Designing a nanobody against a Bifidobacterium LytTR family protein

Target, a LytTR family DNA-binding domain-containing protein (possibly one domain of it): MNVDFQSDSDLRNDQIRVVVHAAKPTGEVTRLLRGIAALEQEVSSIVSVQSGGRLEVVRKNDIVAIEIDGELLLLKIFDSDAQQYRDNASAEPASEEPVSSPRIRTLAIKDGLAHFAKCLSKADFVRVSRQVIINLRYLQSLEISYSGNMMAKLSGGVTETVSRHYVTNLRKLLGA

Starting nanobody: EVQLVESGGGLVQAGGSLRLSCVASGIIIAVTEIAWYRQPPGNERDWVATIKRDKIKYADSVKGRFTVSRDNAKNTLYLQMNSLEPEDTATYYCWDEPLRIWGQGTLVTVSS

Modelled complex:
């Protein structure tokens, strides 16, 4: 089996076209096509970002919240591997940190909120203010605030203010 | 703290039906990605079905016999199991994909 790459300027930057050339549509060809489709799904589930001079690969589903901070976006990321590190090392180090968020890490990237959000699922990622997008998969509760705002509590101790102009849409998405 | 608690398991004759429940706290069933798995005696856990908002997927082995539903007001996920066969005997678990958390499981035994 030969595998080649060819550039195609007619494709969008987020498109890949795969062509399998074979004499006949055998069971092996079918298995190969299924494998390629499974790989595409896996690739579309991640995003590469530049942070601190490093290229970081992030699972989209691990992003808990996104905040604007000046010209940067702060990505709050659930660290699914942090649990194993604690089980291995010492039972005590995590308890000394502020609450922490030993399961949440933050990446700072140079991007606009609307631009970065284009790569995210609109079913899961919802805007809750001009400065904040949250991932509904991590939402634990909404608490009332006095100014018509609400407080969204997310996994890992992350909290975000839901601006009053966004509250109605958020409640609808939760099945109110 | 997040908790998933399954219930509704028991002994049932082949061809019968059961409905399992998974009550969640600390997550919102309406918006999470949550699944049913089962572990037959002496075997690994097998995927049964997943629900994410309004999209539901089933394993081929249960399609047409099992139905997933939820009650958002009770924060509860259901698995309706019909036309049960002895090979459906297993401990059934719910699983929250974002947090990677299992419930404690509920045993279903299908006798001939």
């Amino acid at each position: 089996m030969n595998v080649d790459f060819q550039s195609d300027s007619d494709l969008r930057n987020d498109q890949i076209r795969v062509v399998v050339h074979a004499a006949k549509p055998t069971g092996e060809v079918t298995r190969l096509l299924r494998g390629i489709a499974a790989l595409e799904q896996e690739v579309s589930s991640i995003v590469s970002v530049q942070s601190g001079g490093r290229l970081e690969v992030v699972r989209k589903n691990d992003i808990v919240a996104i905040e604007i901070d000046g010209e940067l976006l702060l990505l709050k990321i659930f660290d699914s591997d942090a649990q194993q590190y604690r089980d291995n090392a010492s039972a005590e180090p995590a308890s000394e940190e502020p609450v922490s968020s030993p399961r949440i890490r933050t990446l700072a990237i140079k991007d606009g909120l609307a631009h970065f959000a284009k790569c995210l699922s609109k079913a899961d990622f919802v805007r809750v203010s001009r400065q904040v997008i949250i991932n509904l998969r991590y939402l634990q509760s909404l608490e009332i605030s006095y100014s018509g705002n609400m407080m969204a509590k997310l996994s890992g101790g992350v909290t975000e203010t839901v601006s009053r102009h966004y509250v109605t849409n958020l409640r609808k998405l939760l099945g109110a | 703290e997040v908790q998933l608690v399954e219930s509704g398991g028991g002994l049932v004759q082949a061809g019968g039906s059961l409905r399992l429940s998974c009550v969640a706290s600390g997550i919102i069933i309406a918006v999470t990605e949550i699944a049913w798995y089962r572990q037959p005696p002496g075997n690994e856990r097998d995927w049964v079905a997943t629900i994410k908002r309004d999209k539901i997927k089933y394993a081929d082995s249960v399609k047409g016999r099992f139905t997933v539903s939820r009650d958002n007001a009770k924060n509860t996920l259901y698995l309706q199991m019909n036309s049960l066969e002895p090979e459906d005997t297993a401990t059934y678990y719910c699983w929250d994909e974002p947090l990677r958390i299992w419930g404690q499981g509920t045993l279903v035994t299908v006798s001939s």

On the target, the site includes helix residues N61, D62, L136, R137, Y138, L173 and L174, strand residues R59, F78, Q140, S141 and S155, and loop residues S80, A123, D124 and L139. Numbering is sequential along each chain, with no antibody scheme applied. Every structure and binding change here is computed, not measured. Each round makes one change to the parent sequence, the best binder up to that point.

Round 1. If L99→R goes into the binder's CDR3, is the complex more or less stable? Prediction: More stable. Leucine packs against target F78 and Y138, whereas arginine hydrogen bonds to target S155 and the backbone of R137. Its long side chain and polar tip probably reach partners that leucine cannot use. The change joins the parent sequence.

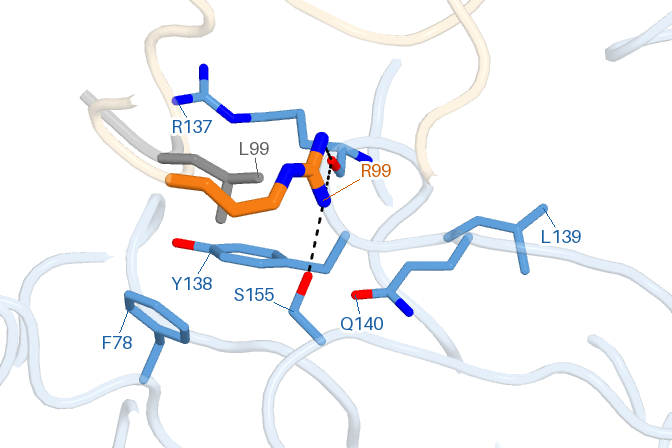
Binder L99→R, with the old side chain gray, the new one orange, and target residues including F78, R137, Y138 and S155 blue. Here and below, any dashes link polar atoms that lie close in one sampled model; the text follows the consensus of the predictions, so the two can differ.

Round 2. Should the P98→V variant, also in CDR3, bind worse than the parent sequence? Prediction: No, about the same. Both small nonpolar residues rest on target R137 and Y138, which may explain the tie. Binder T32 and R99 gain hydrogen bonds to the target backbone, and binder R100 leaves the like charge of target R59, without net benefit. P98 stays.

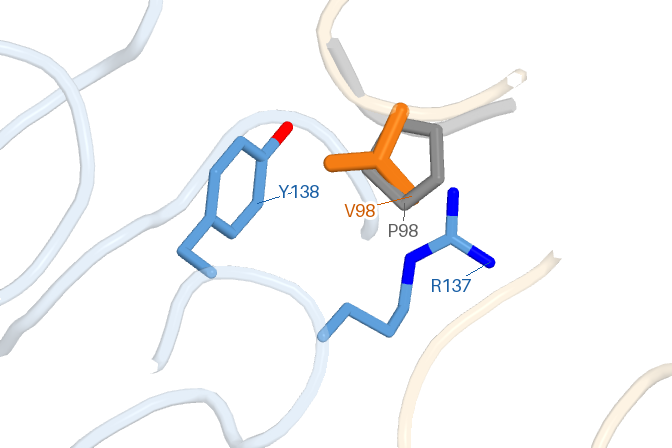
Binder P98→V beside target R137 and Y138.

Round 3. After R99→M, does the binder hold the target more or less avidly? Prediction: Less avidly, it seems. The variant has no reliably modelled pose, so its contacts are unknown. Methionine is long but cannot donate arginine's hydrogen bonds to target S155 and the R137 backbone, suggesting that length alone is insufficient. R99 stays.

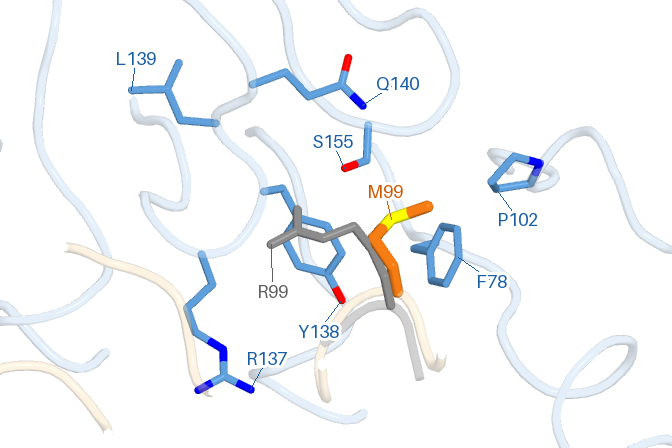
Binder R99→M among target residues including F78, R137, Y138 and S155.

Round 4. With G26→K in CDR1, is the complex more or less stable? Prediction: More stable. Glycine only grazes target Q140, while lysine supplies a side chain that lies against it. Binder R99 also gains a hydrogen bond to the backbone of target Y138, so the benefit may be partly indirect. The change is carried forward.

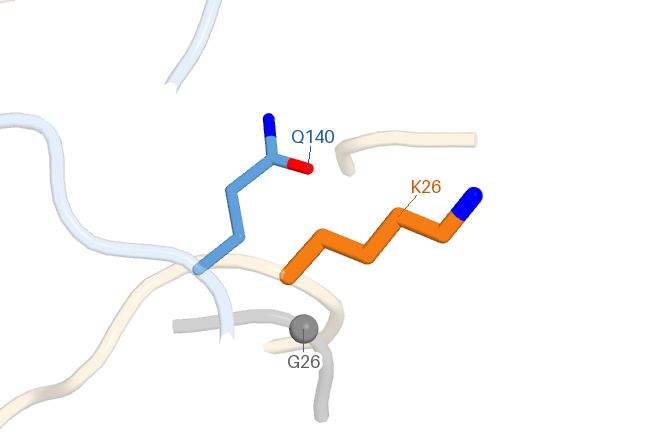
Binder G26→K next to target Q140.

Round 5. Should V31→L, in CDR1, bind worse than the parent sequence? Prediction: No, it should bind better. Valine touches target L136 and L174, and leucine adds L139, plausibly filling this hydrophobic patch more fully. The pose also shifts: binder E97 forms a salt bridge with target R137, and binder R99 loses its bond to the Y138 backbone. L31 enters the parent sequence.

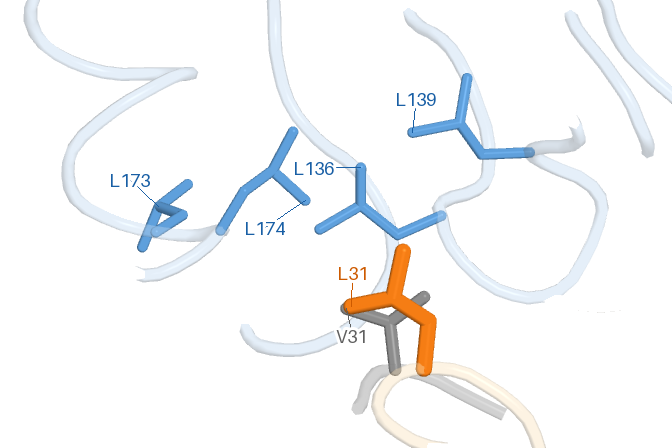
Binder V31→L with target L136, L139, L173 and L174.

Round 6. After R53→T in CDR2, is binding more or less avid? Prediction: Less avid, it seems. Arginine forms a salt bridge with target D124 and a hydrogen bond to the A123 backbone. Threonine, probably too short to reach them, makes no lasting contact. New packing of binder K52 on target R137 does not compensate, and R53 remains.

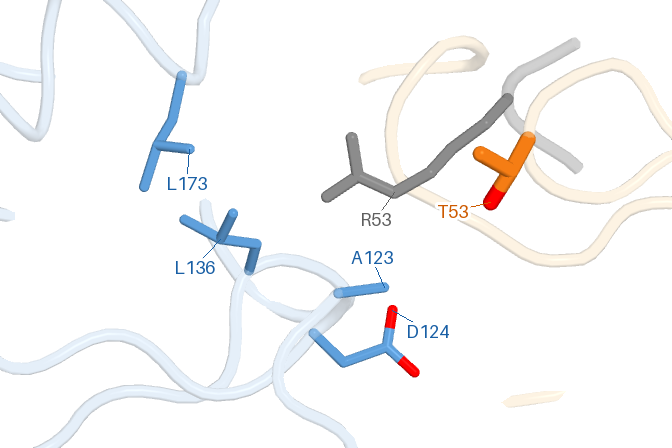
Binder R53→T near target A123, D124, L136 and L173.

Round 7. If L31→Y goes into the binder, is the complex more or less stable? Prediction: Much less stable. Tyrosine still meets target L139 and L174 and hydrogen bonds to the L174 backbone, but loses L136. Binder K26 also comes away from target Q140. The large, rigid ring likely fits the patch poorly, so the parent sequence keeps L31.

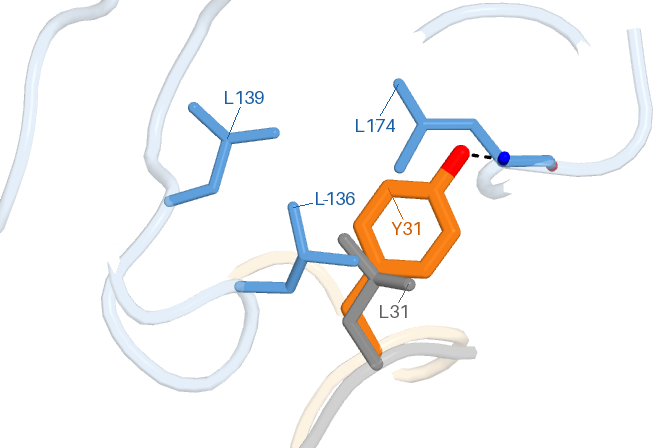
Binder L31→Y against target L136, L139 and L174.

Round 8. Should the K52→H variant, in CDR2, bind worse than the parent sequence? Prediction: No, it should bind better. Lysine forms a salt bridge with target D124 but puts a positive charge near target R137. Histidine hydrogen bonds to both and packs against R137. A mostly neutral ring that can donate and accept hydrogen bonds seems to suit these oppositely charged neighbors. H52 is adopted.

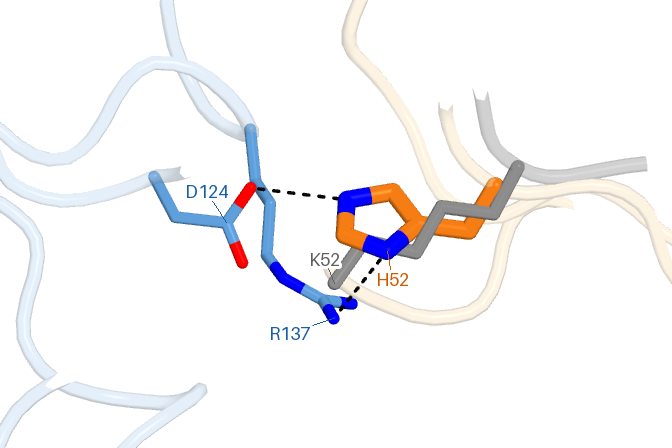
Binder K52→H with target D124 and R137.

Round 9. After R100→T in CDR3, does the binder engage more or less avidly? Prediction: Less avidly, it seems. Although close to the positive target R59, arginine forms a salt bridge with target D62 and both packs on and hydrogen bonds to S80. Threonine only brushes target S80 and Q83. The lost attractions apparently outweigh any relief from repulsion, and R100 stays.

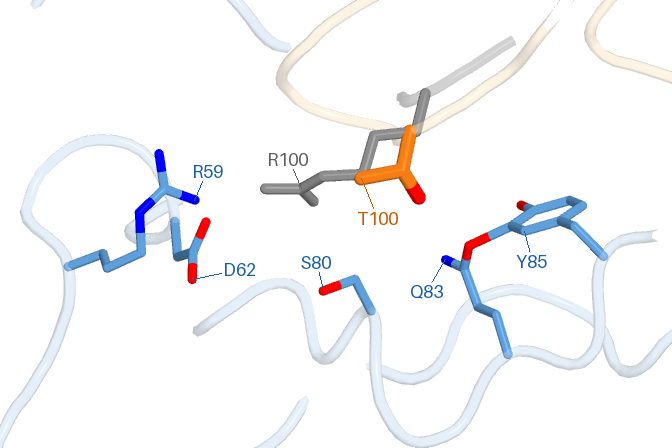
Binder R100→T near target residues including R59, D62, S80 and Q83.

Round 10. With R53→E, is the complex more or less stable? Prediction: Less stable. In the current parent sequence, arginine hydrogen bonds to the backbones of target A123 and L173. Glutamate touches A123 but cannot donate those bonds, and it brings a negative charge near target D124. Both effects probably count against it. R53 is retained.

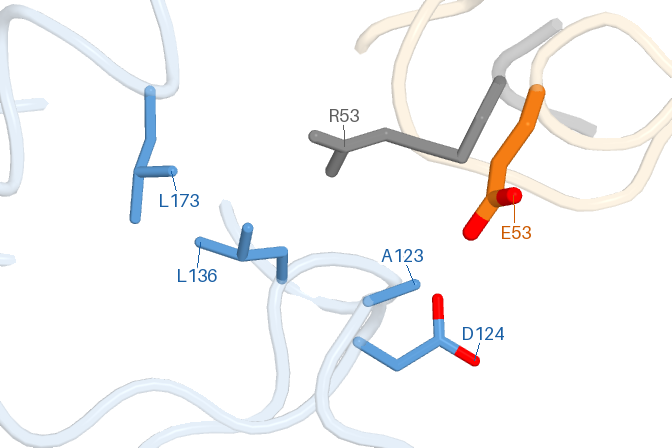
Binder R53→E beside target A123, D124, L136 and L173.

Round 11. Should R100→F bind worse than the parent sequence? Prediction: Yes, far worse. Phenylalanine keeps the packing on target S80 but loses the hydrogen bond to it and the salt bridge with target D62. Binder R53 gains a salt bridge with target D124, to no avail. Bulk seems no substitute for polar bonds, though the contacts do not explain the size of the drop. R100 stays.

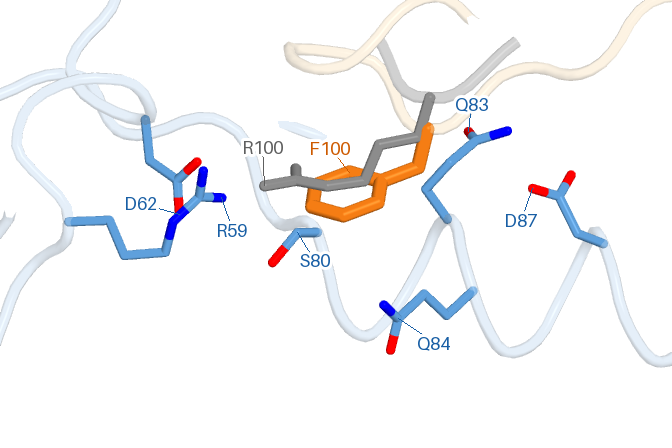
Binder R100→F with target residues including R59, D62 and S80.

Round 12. After L31→R, is binding more or less avid? Prediction: Far less avid, it seems. Arginine touches target L136 and L174 and hydrogen bonds to the backbones of A123 and L173, but gives up L139. Placing a charge against a hydrophobic patch probably costs more than those bonds repay. L31 remains.

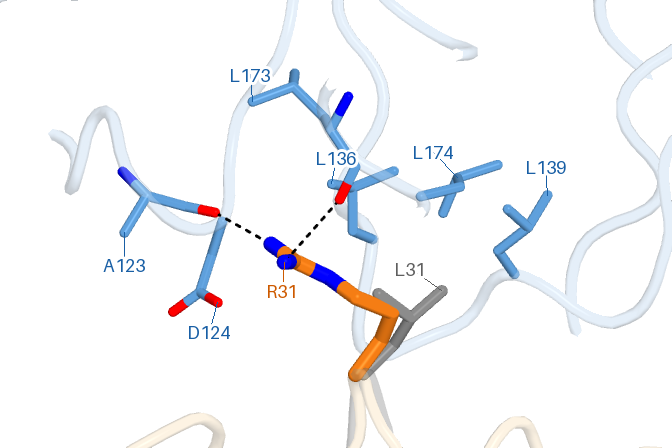
Binder L31→R among target residues including A123, L136, L139, L173 and L174.

Round 13. If E97→Y goes into CDR3, is the complex more or less stable? Prediction: About equally stable. Glutamate now forms a salt bridge with target R59, while tyrosine has no consistent contact. That bridge may contribute little, as is common for charge pairs exposed to water. The parent sequence keeps E97.

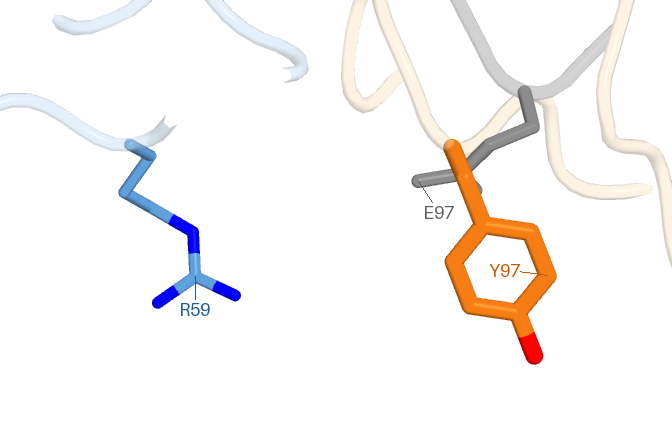
Binder E97→Y near target R59.

Round 14. Should the R53→W variant bind worse than the parent sequence? Prediction: No, about the same. Tryptophan trades arginine's hydrogen bonds to the target A123 and L173 backbones for packing on A123 and L136 and a hydrogen bond to D124. Reach and a hydrogen bond donor may therefore matter more here than positive charge. With no gain, R53 stays.

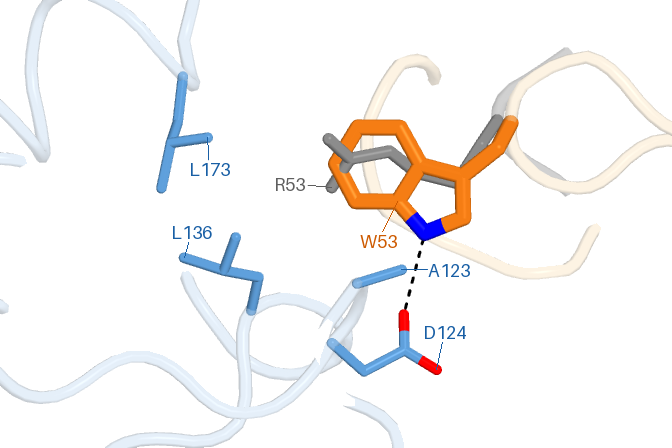
Binder R53→W with target A123, D124, L136 and L173.

Round 15. After L31→E, does the binder hold on more or less avidly? Prediction: Far less avidly, it seems. No dependable pose emerges, so there are no new contacts to compare. Leucine sits against target L136, L139 and L174, where a carboxylate would presumably shed water without finding a partner. L31 is kept.

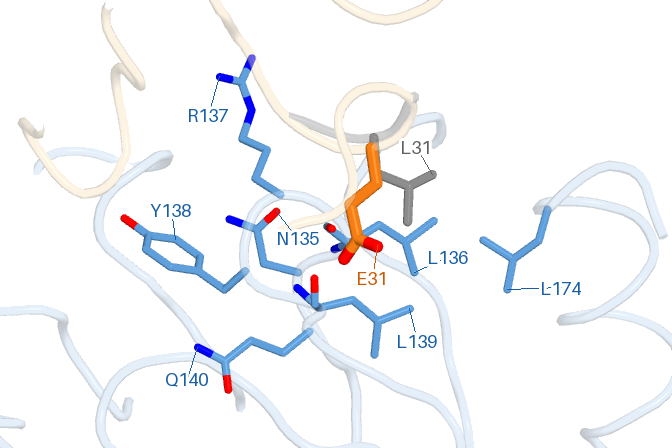
Binder L31→E laid onto the earlier design's pose, with target residues including L136, L139 and L174.

Round 16. With R100→S, is the complex more or less stable? Prediction: Less stable. Serine makes only glancing contact with target S80, losing arginine's hydrogen bond to it and the salt bridge with target D62. Like threonine, it is polar but probably too short and lacks the charge. R100 stays.

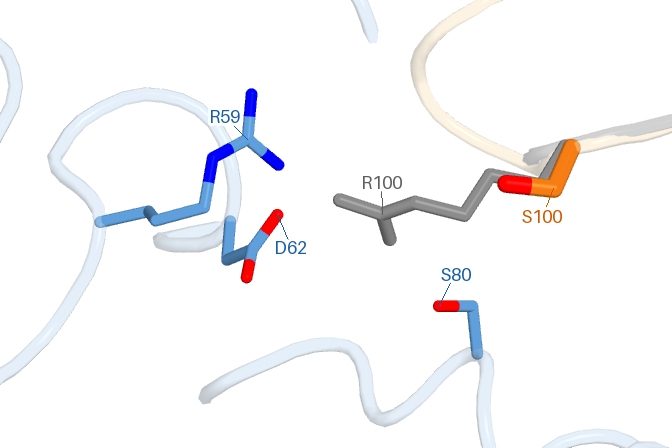
Binder R100→S near target R59, D62 and S80.

The best design carries G26→K/V31→L/K52→H/L99→R. It has a confidently modelled interface and is predicted to bind far better than the starting nanobody.

Final sequence: EVQLVESGGGLVQAGGSLRLSCVASKIIIALTEIAWYRQPPGNERDWVATIHRDKIKYADSVKGRFTVSRDNAKNTLYLQMNSLEPEDTATYYCWDEPRRIWGQGTLVTVSS

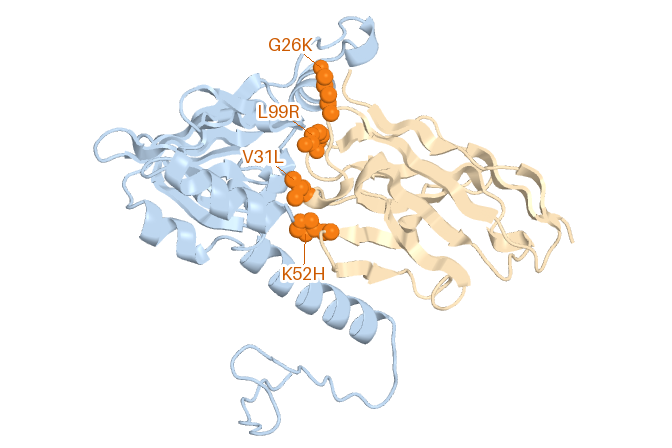
The whole final complex, with the target pale blue, the binder pale orange, and side chains that differ from the start as orange spheres.

For this target, the predictions favor a medium-sized aliphatic side chain at binder position 31, with leucine covering target L136, L139 and L174 and binder I28 alongside on L139 and Q140. Around target R137, they favor histidine at binder 52, which also bonds to D124, while binder E33 retains its salt bridge to R137. Binder 99 does best with arginine, bonding to target S155 and the R137 backbone, and so does binder 100, bonding to target D62 and S80. Binder 53 appears to need a large hydrogen bond donor, either arginine or tryptophan.

Lysine is favored over glycine at binder 26, although its contact with target Q140 is not a firm feature of the final model. Binder 97 tolerates tyrosine, and 98 tolerates valine. The predictions argue most strongly against tyrosine or either charge at 31 and phenylalanine at 100. They also disfavor short polar residues at 53 and 100, glutamate at 53, and leucine or methionine at 99.